# Shaping a minibinder for an immunity protein

The target is an Immunity protein 52 domain-containing protein, possibly a single domain of it: MVNALIGLVKTIRPSFACVDVKSRTPEKGLVTYQIDRRLYQHREFFGWMGFVPAQITHAQIRDAHAVHPVDGLGTVIVSVPGVFDPADDAQVERVHRLERDLASYNLLPVTDPHFKG

The starting binder has 75 residues: SDAELDKAKKRDLRAALAAALKAALPLLKPQAKAEPTVVVTLPVTVILHVPLSDGSIKRYEFVGSIKSKPRKPGQ

Folding the sequences together gives this model.
């Protein structure tokens, strides 16, 4: 997955990317990070993995599973080692810590241009 | 023909996304590979922010699914 995301980044050259997964549970039906577990209401989410347009080190985002520099473009970040499960509280908490770091670096884009502060 | 370029770009993004998601399936638990008795349609959403030539940024959202191949016990 990560090599394919790196290839996508090199081809498309996005300014941000992220990937979510829908998890199906017997108790709750479908759960997604974007709809059900997101940390910020007015910024993009990160979820399973994504790309930010800055050079960032693993030391700056210690909760990430993996950090992959993409030469001249930015950084691909993988939050958890397997397929992300947004119904798993521990995985969601890990992504929340990662998103706090990304937001502190202003790397998590604001999605509501009319947001009232 | 900005609309035609946008359609072509979206098609290319969908193809690259499909390849990326297919490559991610081997990262699932080994039980999915060893005893893949569960047919899983894994719905995923990919968000892309793409800078356009006029300096604006266009947000693309792709909803897709990864279908896990069922493999019988004993392969």
């Amino acid at each position: 997955m990560v090599n394919a995301l790196i290839g996508l980044v090199k081809t498309i050259r996005p300014s941000f990317a992220c990937v979510d997964v829908k998890s199906r549970t017997p108790e709750k039906g479908l759960v997604t990070y974007q709809i059900d577990r997101r940390l910020y209401q007015h910024r993009e989410f990160f979820g399973w993995m994504g790309f930010v347009p800055a050079q960032i080190t693993h030391a700056q985002i210690r909760d990430a599973h993996a950090v992959h520099p993409v030469d001249g473009l930015g950084t691909v970040i993988v939050s958890v080692p397997g397929v992300f499960d947004p119904a798993d509280d521990a995985q969601v908490e890990r992504v929340h810590r990662l998103e706090r770091d990304l937001a502190s670096y202003n790397l998590l884009p604001v999605t509501d241009p009319h947001f009232k502060g | 023909s900005d609309a035609e370029l946008d359609k072509a770009k979206k098609r290319d993004l969908r193809a690259a996304l499909a390849a990326a998601l297919k490559a991610a399936l081997p990262l699932l638990k080994p039980q999915a590979k060893a005893e893949p008795t569960v047919v899983v349609t894994l719905p995923v959403t990919v968000i892309l922010h793409v800078p356009l030539s006029d300096g604006s940024i266009k947000r693309y959202e792709f909803v897709g699914s990864i279908k896990s191949k069922p493999r019988k016990p004993g392969q």

The binder's first strand pairs, backbone to backbone, with the target strand running from S15 to K22. Its helix lies against target M1, A4 and I12, a largely nonpolar surface, while binder H49 and R59 reach target E44.

All structures and binding effects described here are computed predictions, and none has been measured. Each trial makes replacements in the parent sequence, the best binder up to that point.

## L21V, A23L and L27V

Binder L21 rests against target M1, A23 shares a backbone hydrogen bond with it, and L27 grazes it. What happens when both leucines become valine and the alanine becomes leucine?

Predicted affinity holds about steady, and the parent stays. Neither valine keeps a steady contact, while L23 meets target A4, perhaps offsetting the loss.

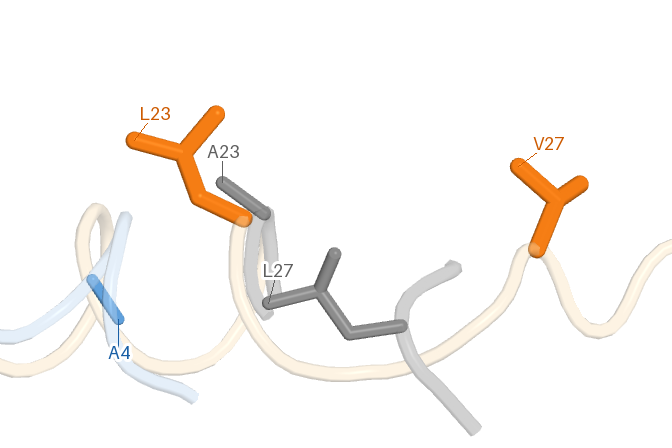
A23L and L27V near target A4, overlaid on the new pose, with old side chains gray, new ones orange and target residues blue. Only one of the repeated predictions is pictured each time, with dashes for its possible hydrogen bonds; the text follows the consensus of the predictions, so the two can differ.

## L13V and E61D

Binder L13 leans on target I12, and E61, on the second strand, brushes target Q34. Does shortening both matter?

Predicted binding is essentially unchanged, so the parent remains. Both contacts vanish, suggesting that neither is essential, although new contacts elsewhere may compensate.

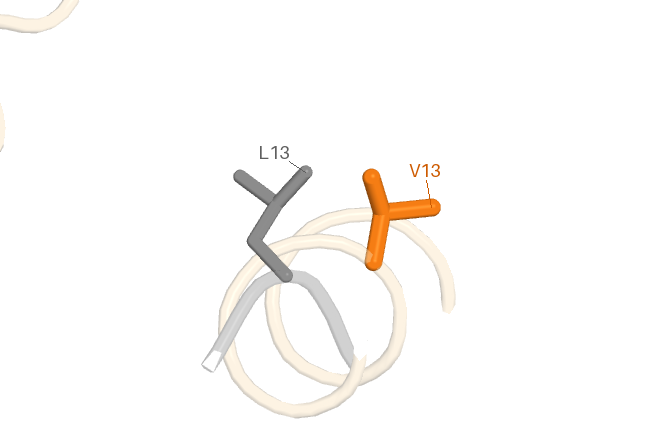
L13V overlaid on the new pose, with no target residue close enough to draw.

## V44D and V50A

On the pairing strand, binder V44 skims target D20 and V21, while V50 sits against target I12. How do aspartate and alanine fare?

They are predicted to weaken binding and are dropped. No reliable arrangement of the complex emerges. Aspartate may repel target D20, and alanine may leave target I12 poorly covered.

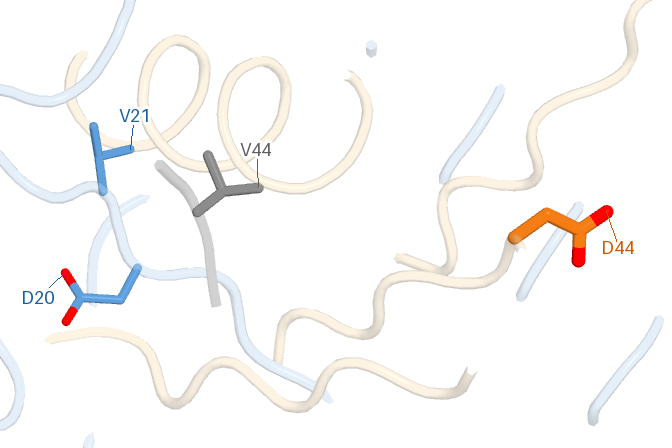
V44D laid onto the parent's pose beside target D20 and V21.

## A20S, I47E and E61N

Binder A20 touches target A4, I47 lies against target C18 and F45, and E61 grazes target Q34. What follows from putting serine, glutamate and asparagine there?

The variant is less likely to bind, by the model, and is set aside. Its placement is uncertain, but a charge against nonpolar target C18 and F45 is plausibly costly.

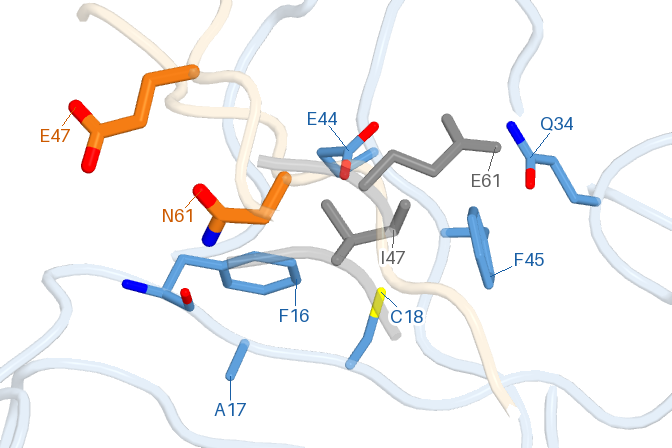
I47E and E61N on the parent's pose, with target C18, Q34, E44 and F45.

## P43I and V46W

Within the pairing strand, binder P43 contacts target K22 and V46 contacts target V19. What do isoleucine and tryptophan do here?

Predicted affinity increases, and this becomes the parent sequence. I43 keeps proline's contacts, while W46 spans target M1, L5 and V19. The large ring probably fills nonpolar space between the target's helix and strand, though neither replacement is tested alone.

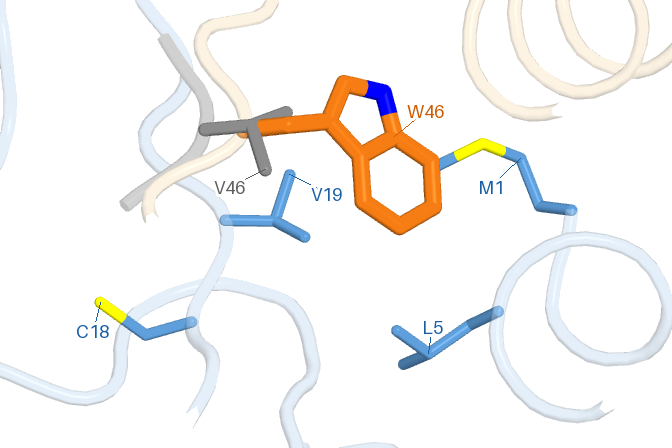
V46W with target M1, L5, C18 and V19.

## L13F and A23Y

In this parent, binder L13 touches target L8 and I12, while A23 has no steady partner. How does the helix take two aromatic residues?

The pair is predicted to impair binding and is discarded. F13 touches only target I12, and Y23 just reaches target M1. The rings may fit this surface poorly.

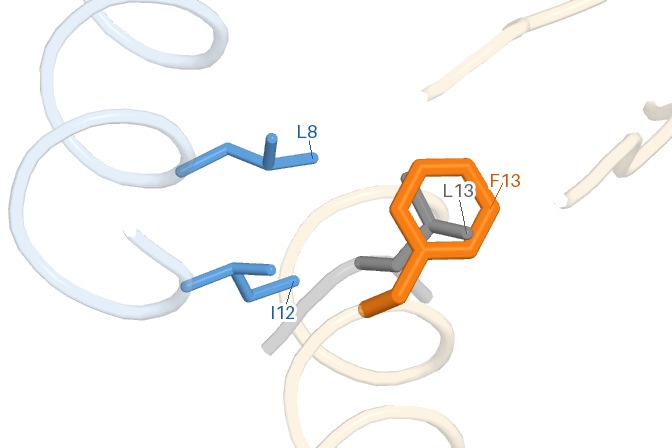
L13F with target L8 and I12.

## A16I and V39M

Binder A16, in the helix, lacks a steady contact, and loop residue V39 brushes target R24. What comes of enlarging both?

Predicted affinity decreases, leaving the parent in place. I16 meets target L8, T11 and I12, while M39 holds no steady contact. The contacts do not explain the decline: touching more need not mean fitting better.

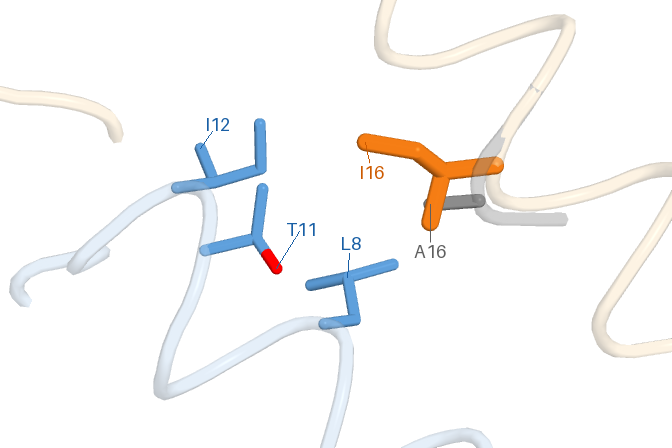
A16I overlaid on the new pose, with target L8, T11 and I12.

## D12L and H49R

Binder D12 has no steady partner, whereas H49 hydrogen-bonds to target S15, F16 and E44 and rests against target P109. What is the effect of leucine and arginine?

Binding is predicted to weaken, so neither is kept. The binder shifts, and neither new residue holds a contact. Although arginine's charge complements target E44, it may be too long for histidine's niche.

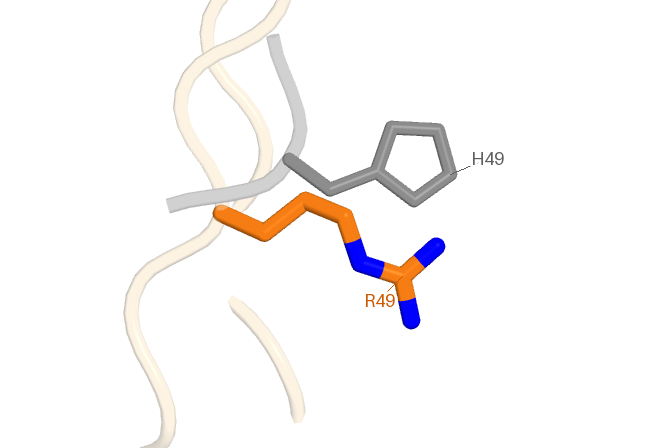
H49R overlaid on the new pose, with no target residue within drawing range.

## I43Q and V50I

Binder I43 adjoins target K22, and V50 adjoins target I12. Does it matter if the first turns polar and the second grows?

Predicted affinity is about the same, and the parent is retained. Both contacts persist. Position 43 probably works mainly through its backbone hydrogen bond, which proline, isoleucine and glutamine all make.

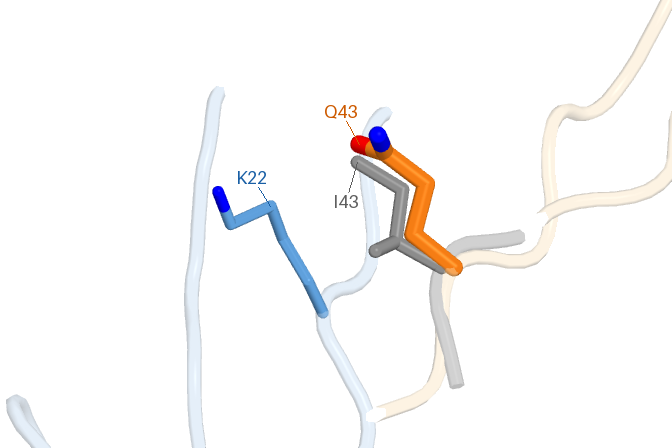
I43Q beside target K22.

## A23I, V38W and P51V

Binder A23 has no steady contact, loop residue V38 touches target P26, and strand residue P51 nestles against target P14 and S15. How do isoleucine, tryptophan and valine compare?

Predicted affinity decreases sharply, and the variant is dropped. It cannot be placed reliably, so the cause is unclear. Losing proline's rigid shape is one possibility, and crowding by the larger residues is another.

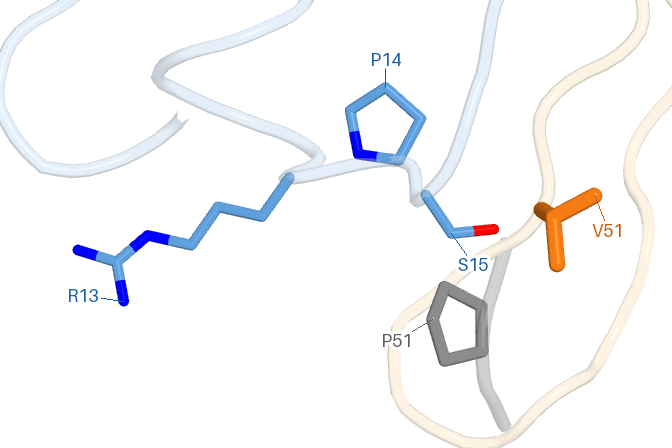
P51V on the parent's pose, with target R13, P14 and S15.

## K9T and L13G

Early in the helix, binder K9 lacks a steady partner, while L13 covers target L8 and I12. What happens when both shrink?

The replacements are predicted to strengthen binding and are carried forward. G13 only grazes target L8, but binder T9 and D12 now meet target I12. Removing bulk may let the helix settle differently, though the two contributions cannot be separated.

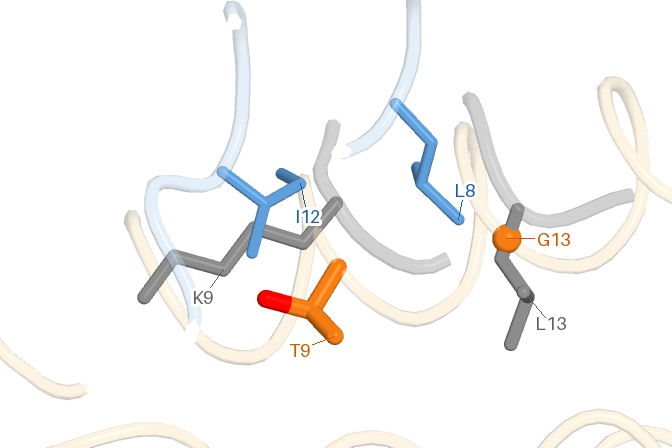
K9T and L13G with target L8 and I12.

## D12A, A16L and P30K

Along the helix, binder D12 now touches target I12, A16 touches target L8, and P30 has no steady contact. Where do alanine, leucine and lysine lead?

Predicted affinity increases greatly, giving a new parent. A12 meets target L8 and I12, L16 reaches target A4, L5 and L8, and K30 brushes target D85. Binder A23 and L27 also gain contacts. A more nonpolar face and the removal of a helix-disrupting proline may both help.

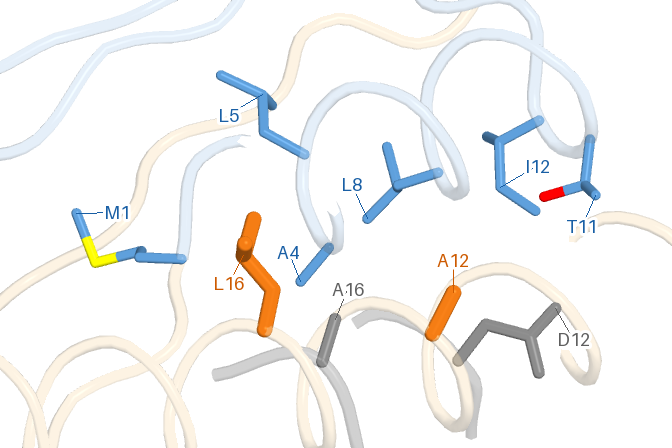
D12A and A16L with target residues including A4, L5, L8 and I12.

## K30G and P51R

Binder K30 only skims target D85, while P51 lies against target P14 and S15. What changes with glycine and arginine?

By the model, this variant is less likely to bind, and the parent stands. Neither new residue keeps a steady contact. Both trials replacing P51 fare worse, hinting that its ring suits this spot, though neither isolates it.

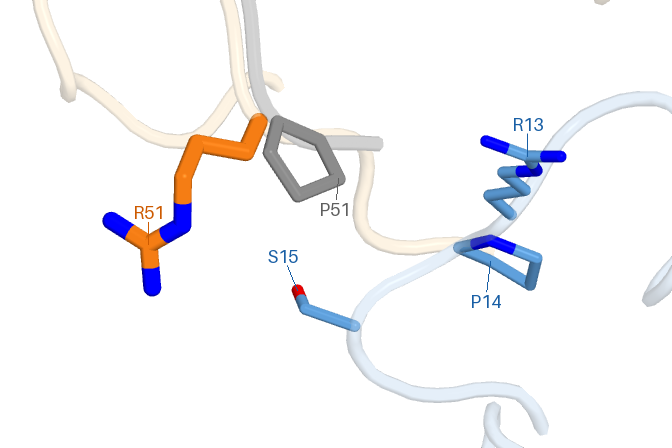
P51R with target R13, P14 and S15.

## L16Y, T45Q and I47L

Binder L16 contacts target A4, L5 and L8, while T45 and I47 pair with target D20 and C18. How does the interface respond to tyrosine, glutamine and leucine?

Together they are predicted to impair binding and are not adopted. L47 preserves its contacts and Q45 adds hydrogen bonds to target K22 and Q34, but Y16 trades target L8 for M1. Tyrosine may fit this nonpolar patch less well than leucine.

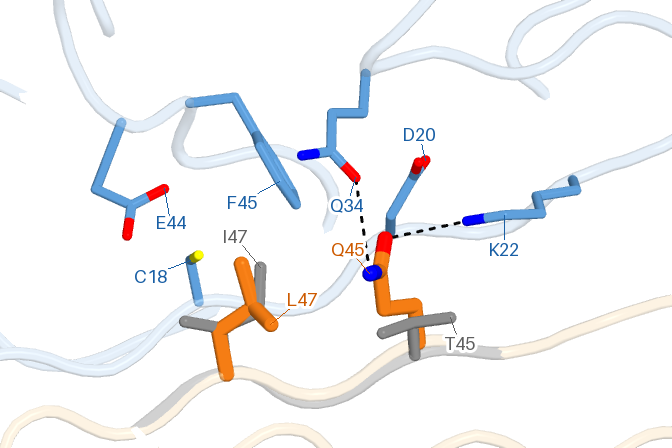
T45Q and I47L with target C18, D20, K22, Q34 and F45.

## E35Q and L42F

Binder loop residue E35 grazes target T25, and strand residue L42 touches target S23. What results from removing a charge and adding a ring?

Predicted affinity decreases, so the parent is unchanged. Q35 brushes target T25 and E27, and F42 still meets target S23. The binder helix loses contacts with target W48 and D85, suggesting an indirect cost.

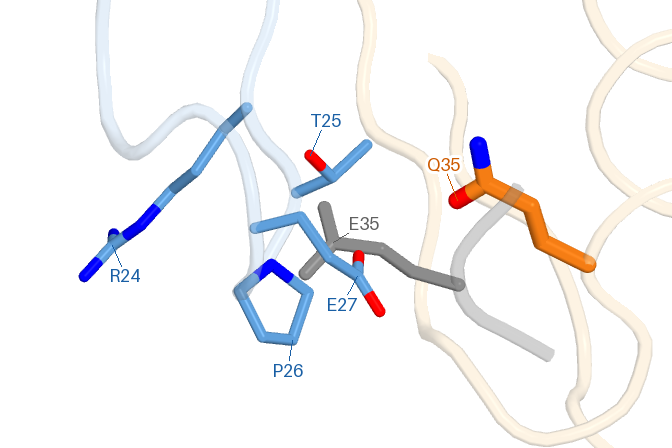
E35Q with target R24, T25, P26 and E27.

## L5Y, A19S and E35D

Binder helix residues L5 and A19 lie by target I12 and M1, the former only loosely, and E35 skims target T25. What do tyrosine, serine and aspartate bring?

They are predicted to weaken binding and are left out. Y5 hydrogen-bonds to the backbone of target I12, and S19 still touches target M1. D35 sits near target E27, where repulsion may outweigh the new bond.

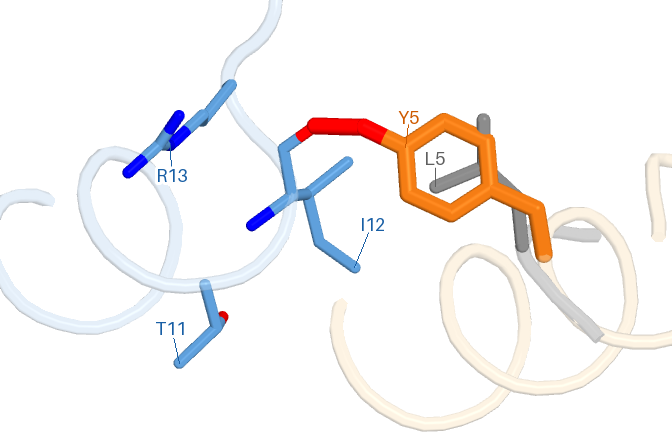
L5Y with target T11, I12 and R13.

## What this target wants

The best design carries K9T, D12A, L13G, A16L, P30K, P43I and V46W, and its predicted binding is far stronger than the start's: SDAELDKATKRAGRALLAAALKAALPLLKKQAKAEPTVVVTLIVTWILHVPLSDGSIKRYEFVGSIKSKPRKPGQ

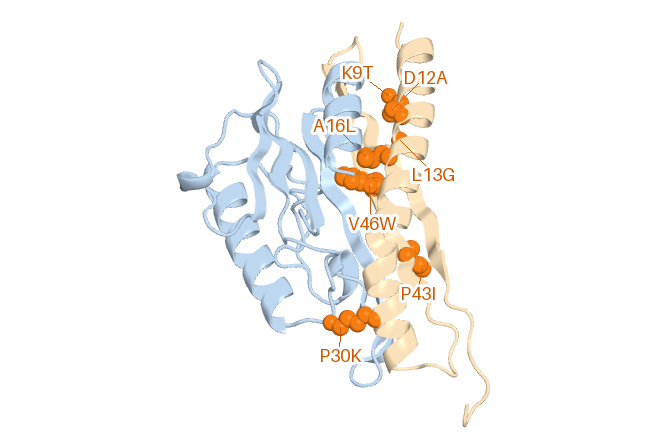
The final complex, with the target pale blue, the binder pale orange and side chains that differ from the start as orange spheres.

The predictions favor a binder strand paired through positions 43, 45, 47 and 49, with latitude in the side chain at 43. They favor tryptophan at 46, nonpolar residues at 47 and 48, valine or isoleucine at 50, proline at 51, and H49 and R59 facing target E44. On the helix, they favor small residues at 9, 12 and 13, with leucine at 16 against target A4, L5 and L8.

Because the replacements come in groups, the cautions are inferences. The predictions lean against acidic residues at binder 44 and 47, aromatic rings at helix positions 13, 16 and 23, and giving up H49 or P51.